Side-chain swaps in a minibinder designed against an Smr/MutS family protein

The target, an Smr/MutS family protein from a Rhodothermales bacterium or possibly one domain of it, has the sequence: MTRLSPDAPKSVTDDGRTVSIDVHGCSREEALRLIRQCVVLASARARDRVEVIHGIGGVIEQGLRSALSSGGLSGVTGSVTLSGRTVISLPLSGNPDRRRIGVSDLV

The starting binder, of 64 residues, has the sequence: MSRRYRRLLALLREALGPQVEVAARPRGDGRYEVILRARGEVRRFNVEAKFAPNFIDVKMDLYA

In silico complex, binder last:
Amino acid sequence: MTRLSPDAPKSVTDDGRTVSIDVHGCSREEALRLIRQCVVLASARARDRVEVIHGIGGVIEQGLRSALSSGGLSGVTGSVTLSGRTVISLPLSGNPDRRRIGVSDLV
Amino acid sequence: MSRRYRRLLALLREALGPQVEVAARPRGDGRYEVILRARGEVRRFNVEAKFAPNFIDVKMDLYA
Repeated sequence: MTRLSPDAPKSVTDDGRTVSIDVHGCSREEALRLIRQCVVLASARARDRVEVIHGIGGVIEQGLRSALSSGGLSGVTGSVTLSGRTVISLPLSGNPDRRRIGVSDLV
Repeated sequence: MSRRYRRLLALLREALGPQVEVAARPRGDGRYEVILRARGEVRRFNVEAKFAPNFIDVKMDLYA
């Protein structure tokens, strides 16, 4: 079954510590919505970080950094932007949830 | 070593992983020279860090 959604990320992977979401190619608004949902779910499943793949110097990077610095994503402790990606750190948490996060969890 | 410096190093180490050795030198006004060493390679970056009470935002300029 193919999920048809203009808001779907290109990929989501989850190794139990890092959730990596690839939103390059999405509009700025779509990417930010997906990233917010991903951060909420990653926090709920006690992940250490969210890695966002967004491309170099584009509107997604600019929008994400603005949202992070203005407090638009609650419960994050820091971010590092490096060559087309941003690693968002989450606070230390308890036992990681074994359920892996995938694309279907964000649509 | 200042609290801001320690917080910056902790964030970079978390984000870059244990295989990367990280050092930083303050340059003033929230700017740092960051030195990364991995697999015998050394790279230097100009880094701007913005510190808030519960959040640090860092952008690393890989190439000038």

The site centres on the target strand from Thr77 to Leu82, flanked by a helix bearing Glu61, Arg65, Leu68 and Ser69 and by strands bearing Arg49, Val87 and Ser89. The binder's fourth strand pairs with the central strand, while its first helix lies over target Val80. All structures and changes in binding described here come from computation, not measurement. Each variant is built on, and compared with, the best design so far, called the reference. Swaps always refer to binder residues.

The first variant is L12V/E14L/F55L. In the binder's helix, Leu12 rests on target Val80 and Glu14 forms a salt bridge with Arg49; on its fourth strand, Phe55 covers target Leu68, Val76, Thr77 and Gly78. Benchmarked against the reference, the variant ranks lower for predicted binding. No reliable pose emerges. Two smaller hydrophobic side chains and a lost charge could each contribute.

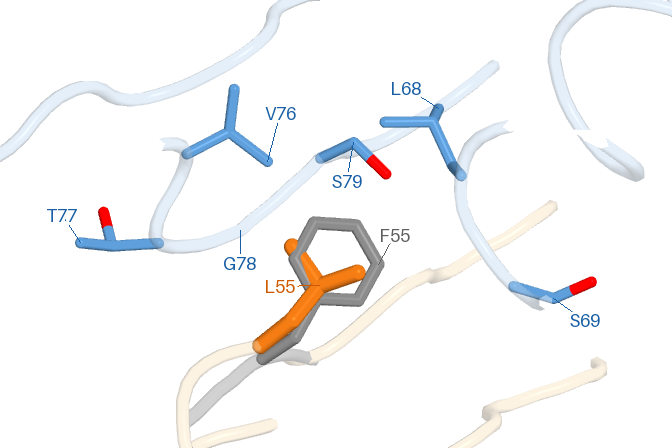
F55L is shown beside target Leu68, Val76, Thr77 and Gly78, with the old side chain gray, the new one orange and target residues blue. These views use one predicted model apiece and draw its polar contacts as dashes; only those that persist from model to model count as bonds in the text.

L12K alone replaces the leucine lying on target Val80. Its affinity is estimated to be lower than that of the reference. The binder's placement becomes uncertain, plausibly because a charged amine is poorly accommodated against a valine.

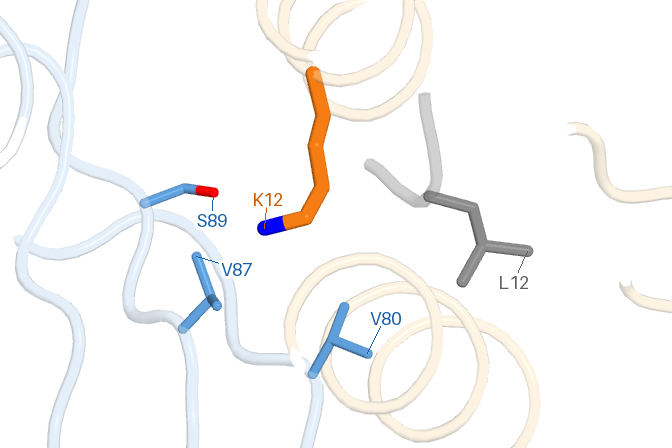
L12K is laid onto the earlier design's pose, near target Val80, Val87 and Ser89.

L11D/F55A/V58F changes Leu11, which touches target Gly78 and Val80, the Phe55 ring, and Val58, which packs on Val80 and pairs through its backbone with Ser79 and Thr81. The predicted effect on binding is unfavorable. There is no dependable pose to inspect, and the added charge, missing ring and extra bulk are all possible causes.

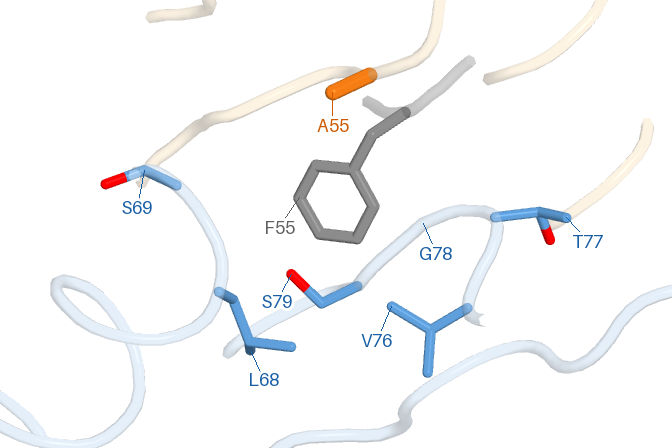
F55A is laid onto the earlier design's pose, beside target Leu68, Val76 and Gly78.

L11F/F55I/K59R again alters Leu11 and Phe55, together with Lys59, a fourth-strand residue that forms a salt bridge with target Glu61 and lies against Arg65. Set against the reference, it ranks lower for modelled binding. The complex is again poorly defined. Since each swap keeps its residue's broad chemical class, shape may matter at one or more of these positions.

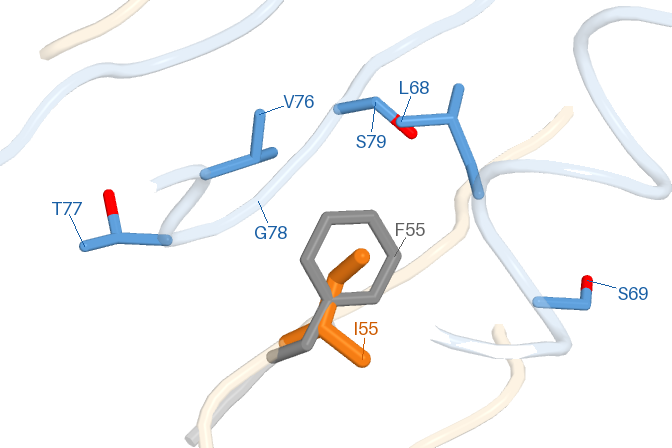
F55I is shown with target Leu68, Val76, Thr77 and Gly78.

L62F enlarges a residue near the end of the fourth strand that touches target Leu82 and Ser83. The estimated affinity is close to that of the reference, which stands. Phe62 only grazes Ser83, while binder Phe45 now meets Leu82, so one hydrophobic contact may simply substitute for another.

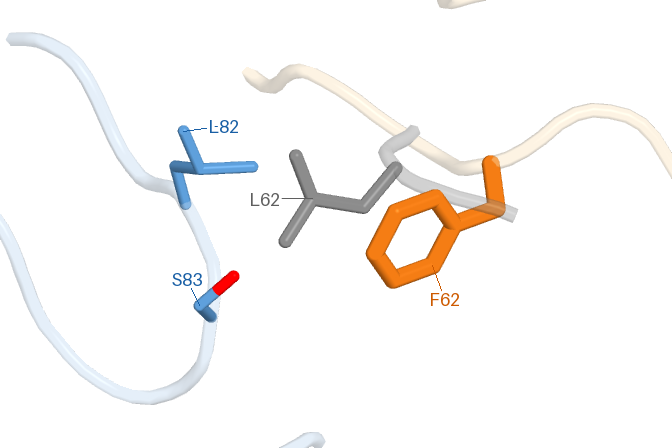
L62F is shown near target Leu82 and Ser83.

L12M exchanges the helix leucine on target Val80 for an unbranched side chain. The computed effect on binding is favorable, and this becomes the reference. Met12 hardly reaches Val80, but binder Phe45 gains contact with target Leu82, and Phe55 with Ser69. Binder Asp57 loses its hydrogen bond to Ser79, and Leu62 leaves Ser83. The benefit may come from a small resettling of the interface, since the local contact does not explain it.

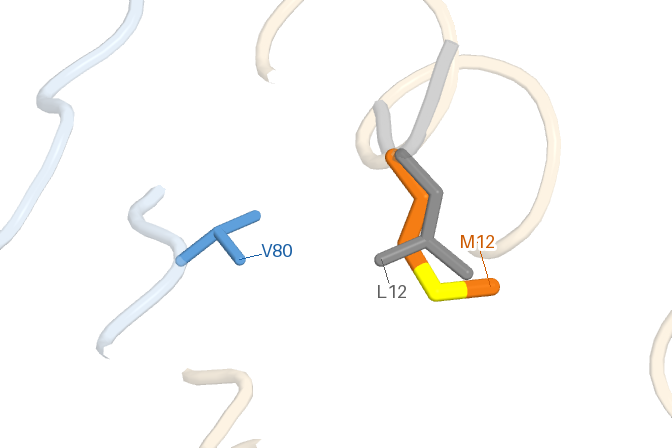
L12M is shown beside target Val80.

F45Y adds a hydroxyl to the third-strand ring now resting on target Leu82. Benchmarked against the reference, it ranks higher for predicted binding and is carried forward. Tyr45 retains the Leu82 contact and shows no new hydrogen bond to the target, so the contacts leave the gain unexplained.

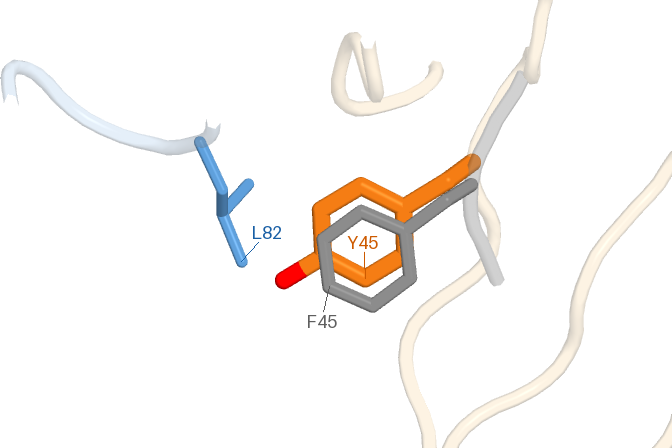
F45Y is shown against target Leu82.

M12L/Y45F/K59V restores the original residues facing target Val80 and Leu82 and replaces Lys59, which contacts Glu61, Arg65 and now Thr81. Its affinity is estimated to be far below that of the reference. No credible pose is found. The size of the drop may partly reflect two gains undone, but only K59V separates this sequence from the starting binder, which has a defined pose. That points to a role for the lysine, whose reach and charge valine lacks.

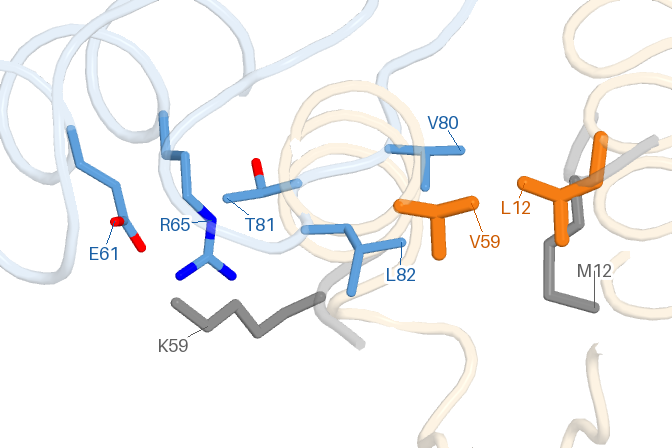
K59V and M12L are laid onto the earlier design's pose, near target Glu61, Arg65 and Val80.

V58A/K59R/M60V changes three consecutive strand residues: Val58 on target Val80, Lys59 at Glu61, and Met60 on Val80 and Leu82. The prediction for binding is strongly unfavorable. Backbone pairing survives, Arg59 keeps the salt bridge while leaving Thr81, and binder Asp57 regains its bond to Ser79. Neither Ala58 nor Val60 reaches Val80, however, which suggests that strand pairing needs hydrophobic packing alongside it.

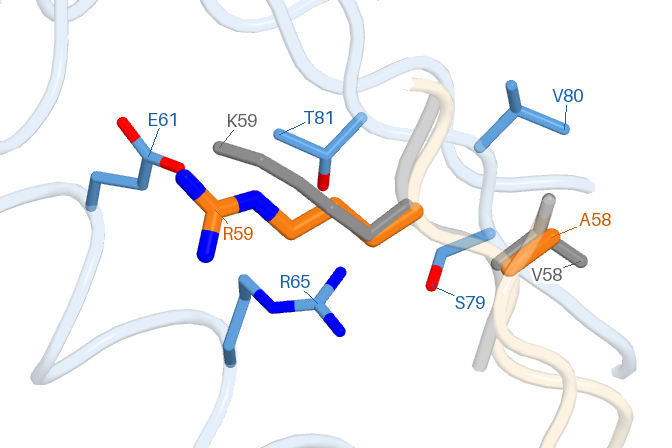
K59R and V58A are shown with target Glu61, Arg65, Val80 and Thr81.

L11N/E14H/D57E replaces Leu11, on target Gly78 and Val80, and the two acids forming salt bridges with Arg49 and Arg65. Compared with the reference, it ranks higher for computed binding and takes its place. Asn11 hydrogen-bonds to the backbone of target Ser79. His14 gives up the salt bridge but packs on Asp48, Ser89 and Leu92, with hydrogen bonds to Arg49, Ser89 and the Leu90 backbone. The longer Glu57 both pairs with Arg65 and packs against it, while binder Phe55 loses a contact with Ser79. Any of the new interactions could account for the gain.

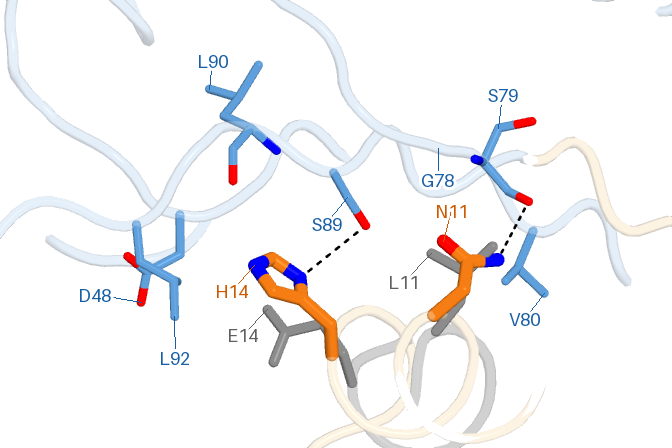
E14H and L11N are shown among target Asp48, Ser79, Ser89, Leu90 and Leu92.

A15S/E57D/V58I alters helix residue Ala15, seated on target Val80 and Val87, along with Glu57 at Arg65 and Val58 on Val80. The estimated affinity falls far short of the reference's. Ser15 keeps its packing and adds a hydrogen bond to Ser89, Asp57 keeps the salt bridge but no longer packs on Arg65, and Ile58 preserves the valine's contacts. Crowding or a partly buried hydroxyl might be responsible, but no single swap can be blamed.

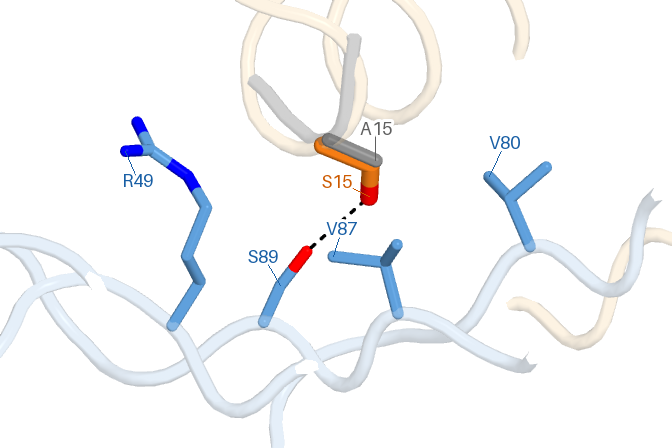
A15S is shown with target Val80, Val87 and Ser89.

M12L/H14E/A52K reverts Met12, which skims target Val80, and His14, with its network around Ser89, and also replaces Ala52, a third-strand residue without a steady target contact. The predicted effect on binding is favorable, making this the reference. Leu12 packs on Val80 again, Glu14 recovers the Arg49 salt bridge, and Lys52 hydrogen-bonds to the backbone of target Ser69. The lysine may add a useful anchor, though it is not tested alone. Evidently Met12 and His14 are dispensable in this setting.

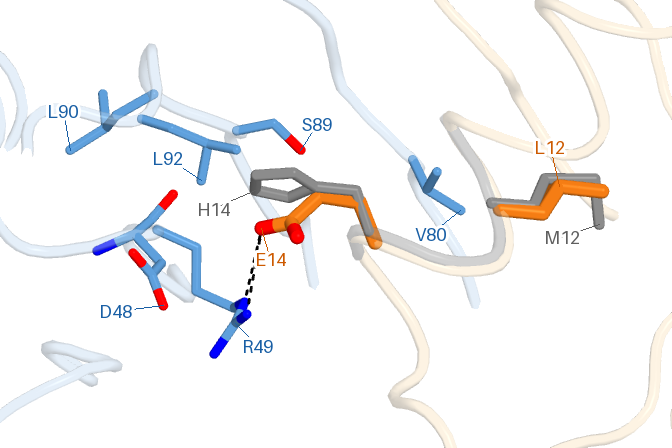
H14E and M12L are shown near target Arg49, Val80 and Ser89.

R25E reverses a charge on the binder's first strand, where arginine has no lasting contact with the target. Benchmarked against the reference, it ranks about equally for predicted binding and is not kept. Glu25 likewise stays clear, consistent with a position outside the interface.

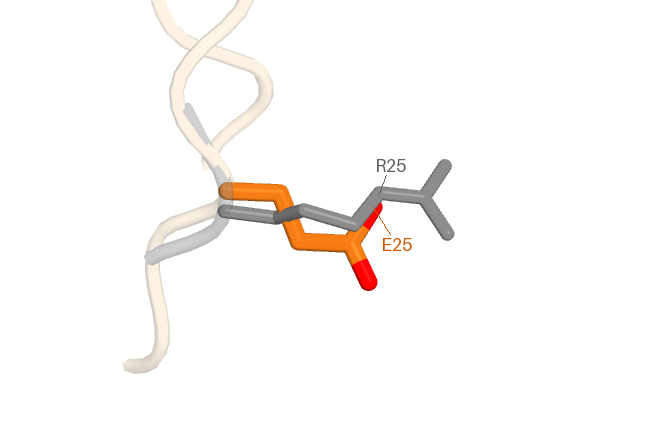
R25E is shown with no target residue close enough to be drawn.

I56F enlarges a strand residue whose backbone pairs with target Thr77 and Ser79. Its affinity is estimated to be much lower than that of the reference. Phe56 keeps the pairing and packs on Thr77, Gly78, Ser79 and Ser89, and binder Lys50 and Lys59 no longer have their charges near Arg65. Yet binder Asn11 loses its bond to Ser79. The ring may intrude where the binder's helix meets the target strand, outweighing the extra contact.

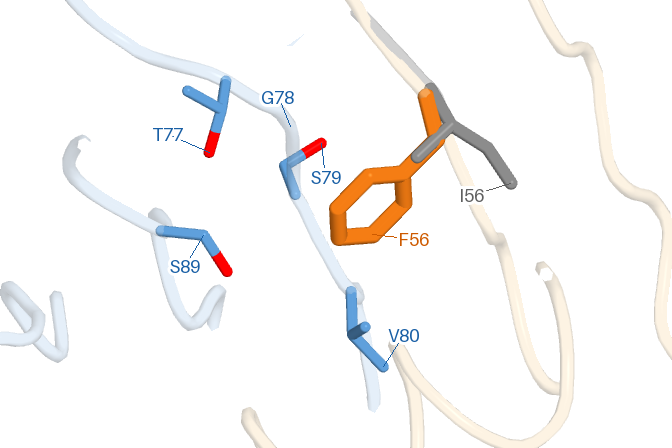
I56F is shown against target Thr77, Gly78, Ser79 and Ser89.

A15V adds two methyl groups to the alanine on target Val80 and Val87. The computed effect on binding is unfavorable. Val15 touches the same two residues, so its bulk gains no new partner and probably strains an already close fit.

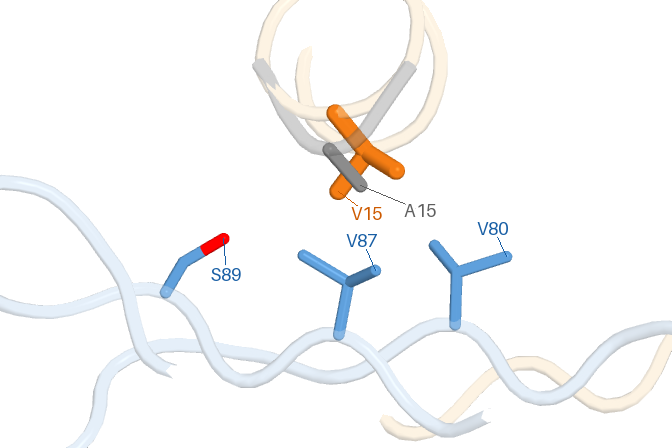
A15V is shown facing target Val80 and Val87.

L62E places an acid at a position that by now has no steady target contact. The variant ranks level with the reference for modelled binding, and leucine stays. Glu62 finds no partner either. Together with L62F, this suggests that the strand's end contributes little.

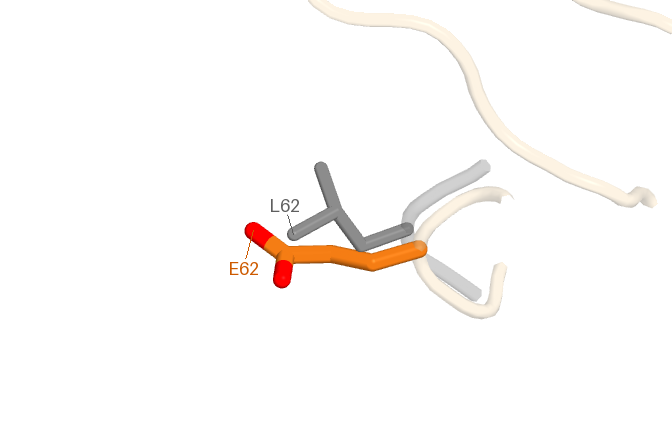
L62E is shown with no target residue within drawing range.

I56V/E57P/K59Y alters Ile56, paired with target Thr77 and Ser79, and the residues forming salt bridges with Arg65 and Glu61. The estimated affinity is far lower than the reference's. The binder shifts: Val56 and Pro57 barely meet the target strand, Tyr59 lies on Arg65 and Ser69, and binder Met60 now pairs with Ser79. Both salt bridges vanish, as do the hydrogen bonds from binder Asn11 and Lys52, and binder Asp61 approaches the like-charged target Glu61. Proline, which lacks an amide hydrogen and suits strands poorly, may combine with the lost charges to upset the register.

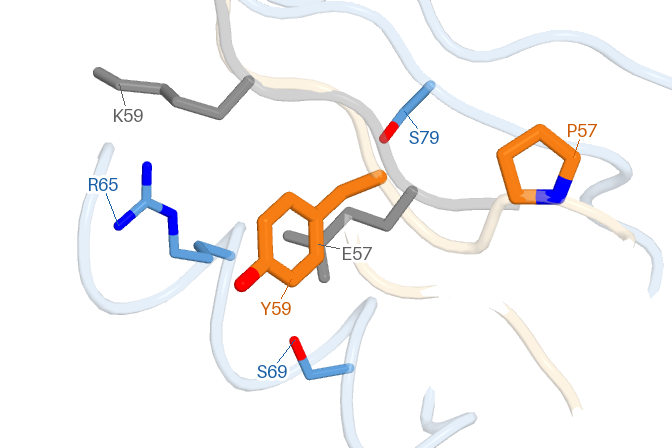
K59Y and E57P are shown near target Arg65, Ser69 and Ser79, with the old binder laid onto the new pose.

A15K puts a long, charged side chain in place of the alanine on target Val80 and Val87. The prediction for binding is strongly unfavorable. No trustworthy pose remains. As with valine, and possibly serine, the likely difficulty is limited room on a hydrophobic surface, here compounded by charge.

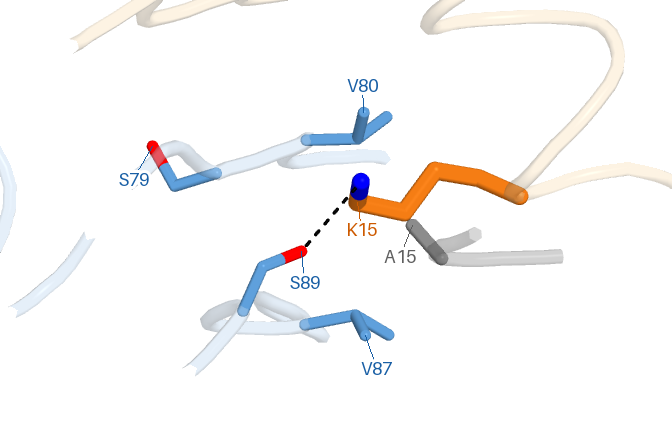
A15K is shown near target Ser79, Val80, Val87 and Ser89.

The best design overall is thus the reference established by M12L/H14E/A52K, which differs from the start by L11N/F45Y/A52K/D57E. It ranks far above the starting binder for predicted binding, and its interface is modelled with confidence. Its sequence is: MSRRYRRLLANLREALGPQVEVAARPRGDGRYEVILRARGEVRRYNVEAKFKPNFIEVKMDLYA

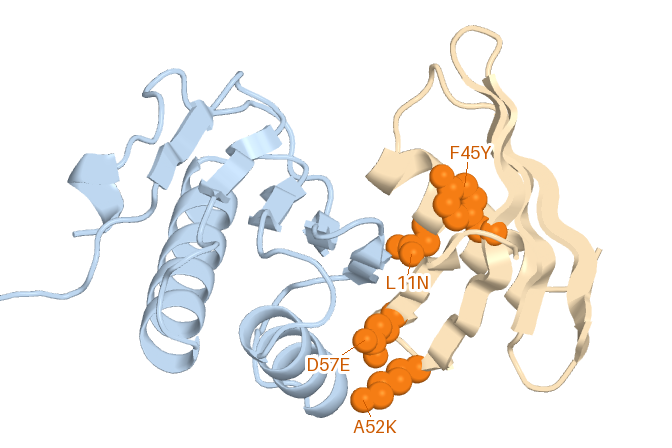
The final complex is shown with the target pale blue, the binder pale orange and the side chains that differ from the start as orange spheres.

For this target, the predictions favor a binder strand whose residues 56, 58 and 60 pair with target Thr77, Ser79 and Thr81, backed by closely fitted hydrophobic side chains. Target Val80 is best covered by leucine or methionine at binder position 12, a small alanine at 15, valine at 58 and methionine at 60. Tyrosine at 45 is preferred over phenylalanine against Leu82. Phenylalanine at 55 appears to suit the patch around Leu68 and Val76, although it is never replaced alone.

Around this core, the predictions favor lysine at binder position 59 facing target Glu61. The best design also has glutamates at 14 and 57 for Arg49 and Arg65, and hydrogen bonds from Asn11 and Lys52 to the target backbone, though their separate contributions are unresolved. Positions 25 and 62 tolerate the swaps tried. The changes to avoid are positive charge at 12, anything larger than alanine at 15, a bulky ring at 56 and, less certainly, shortened side chains at 58 and 60 or proline within the pairing strand.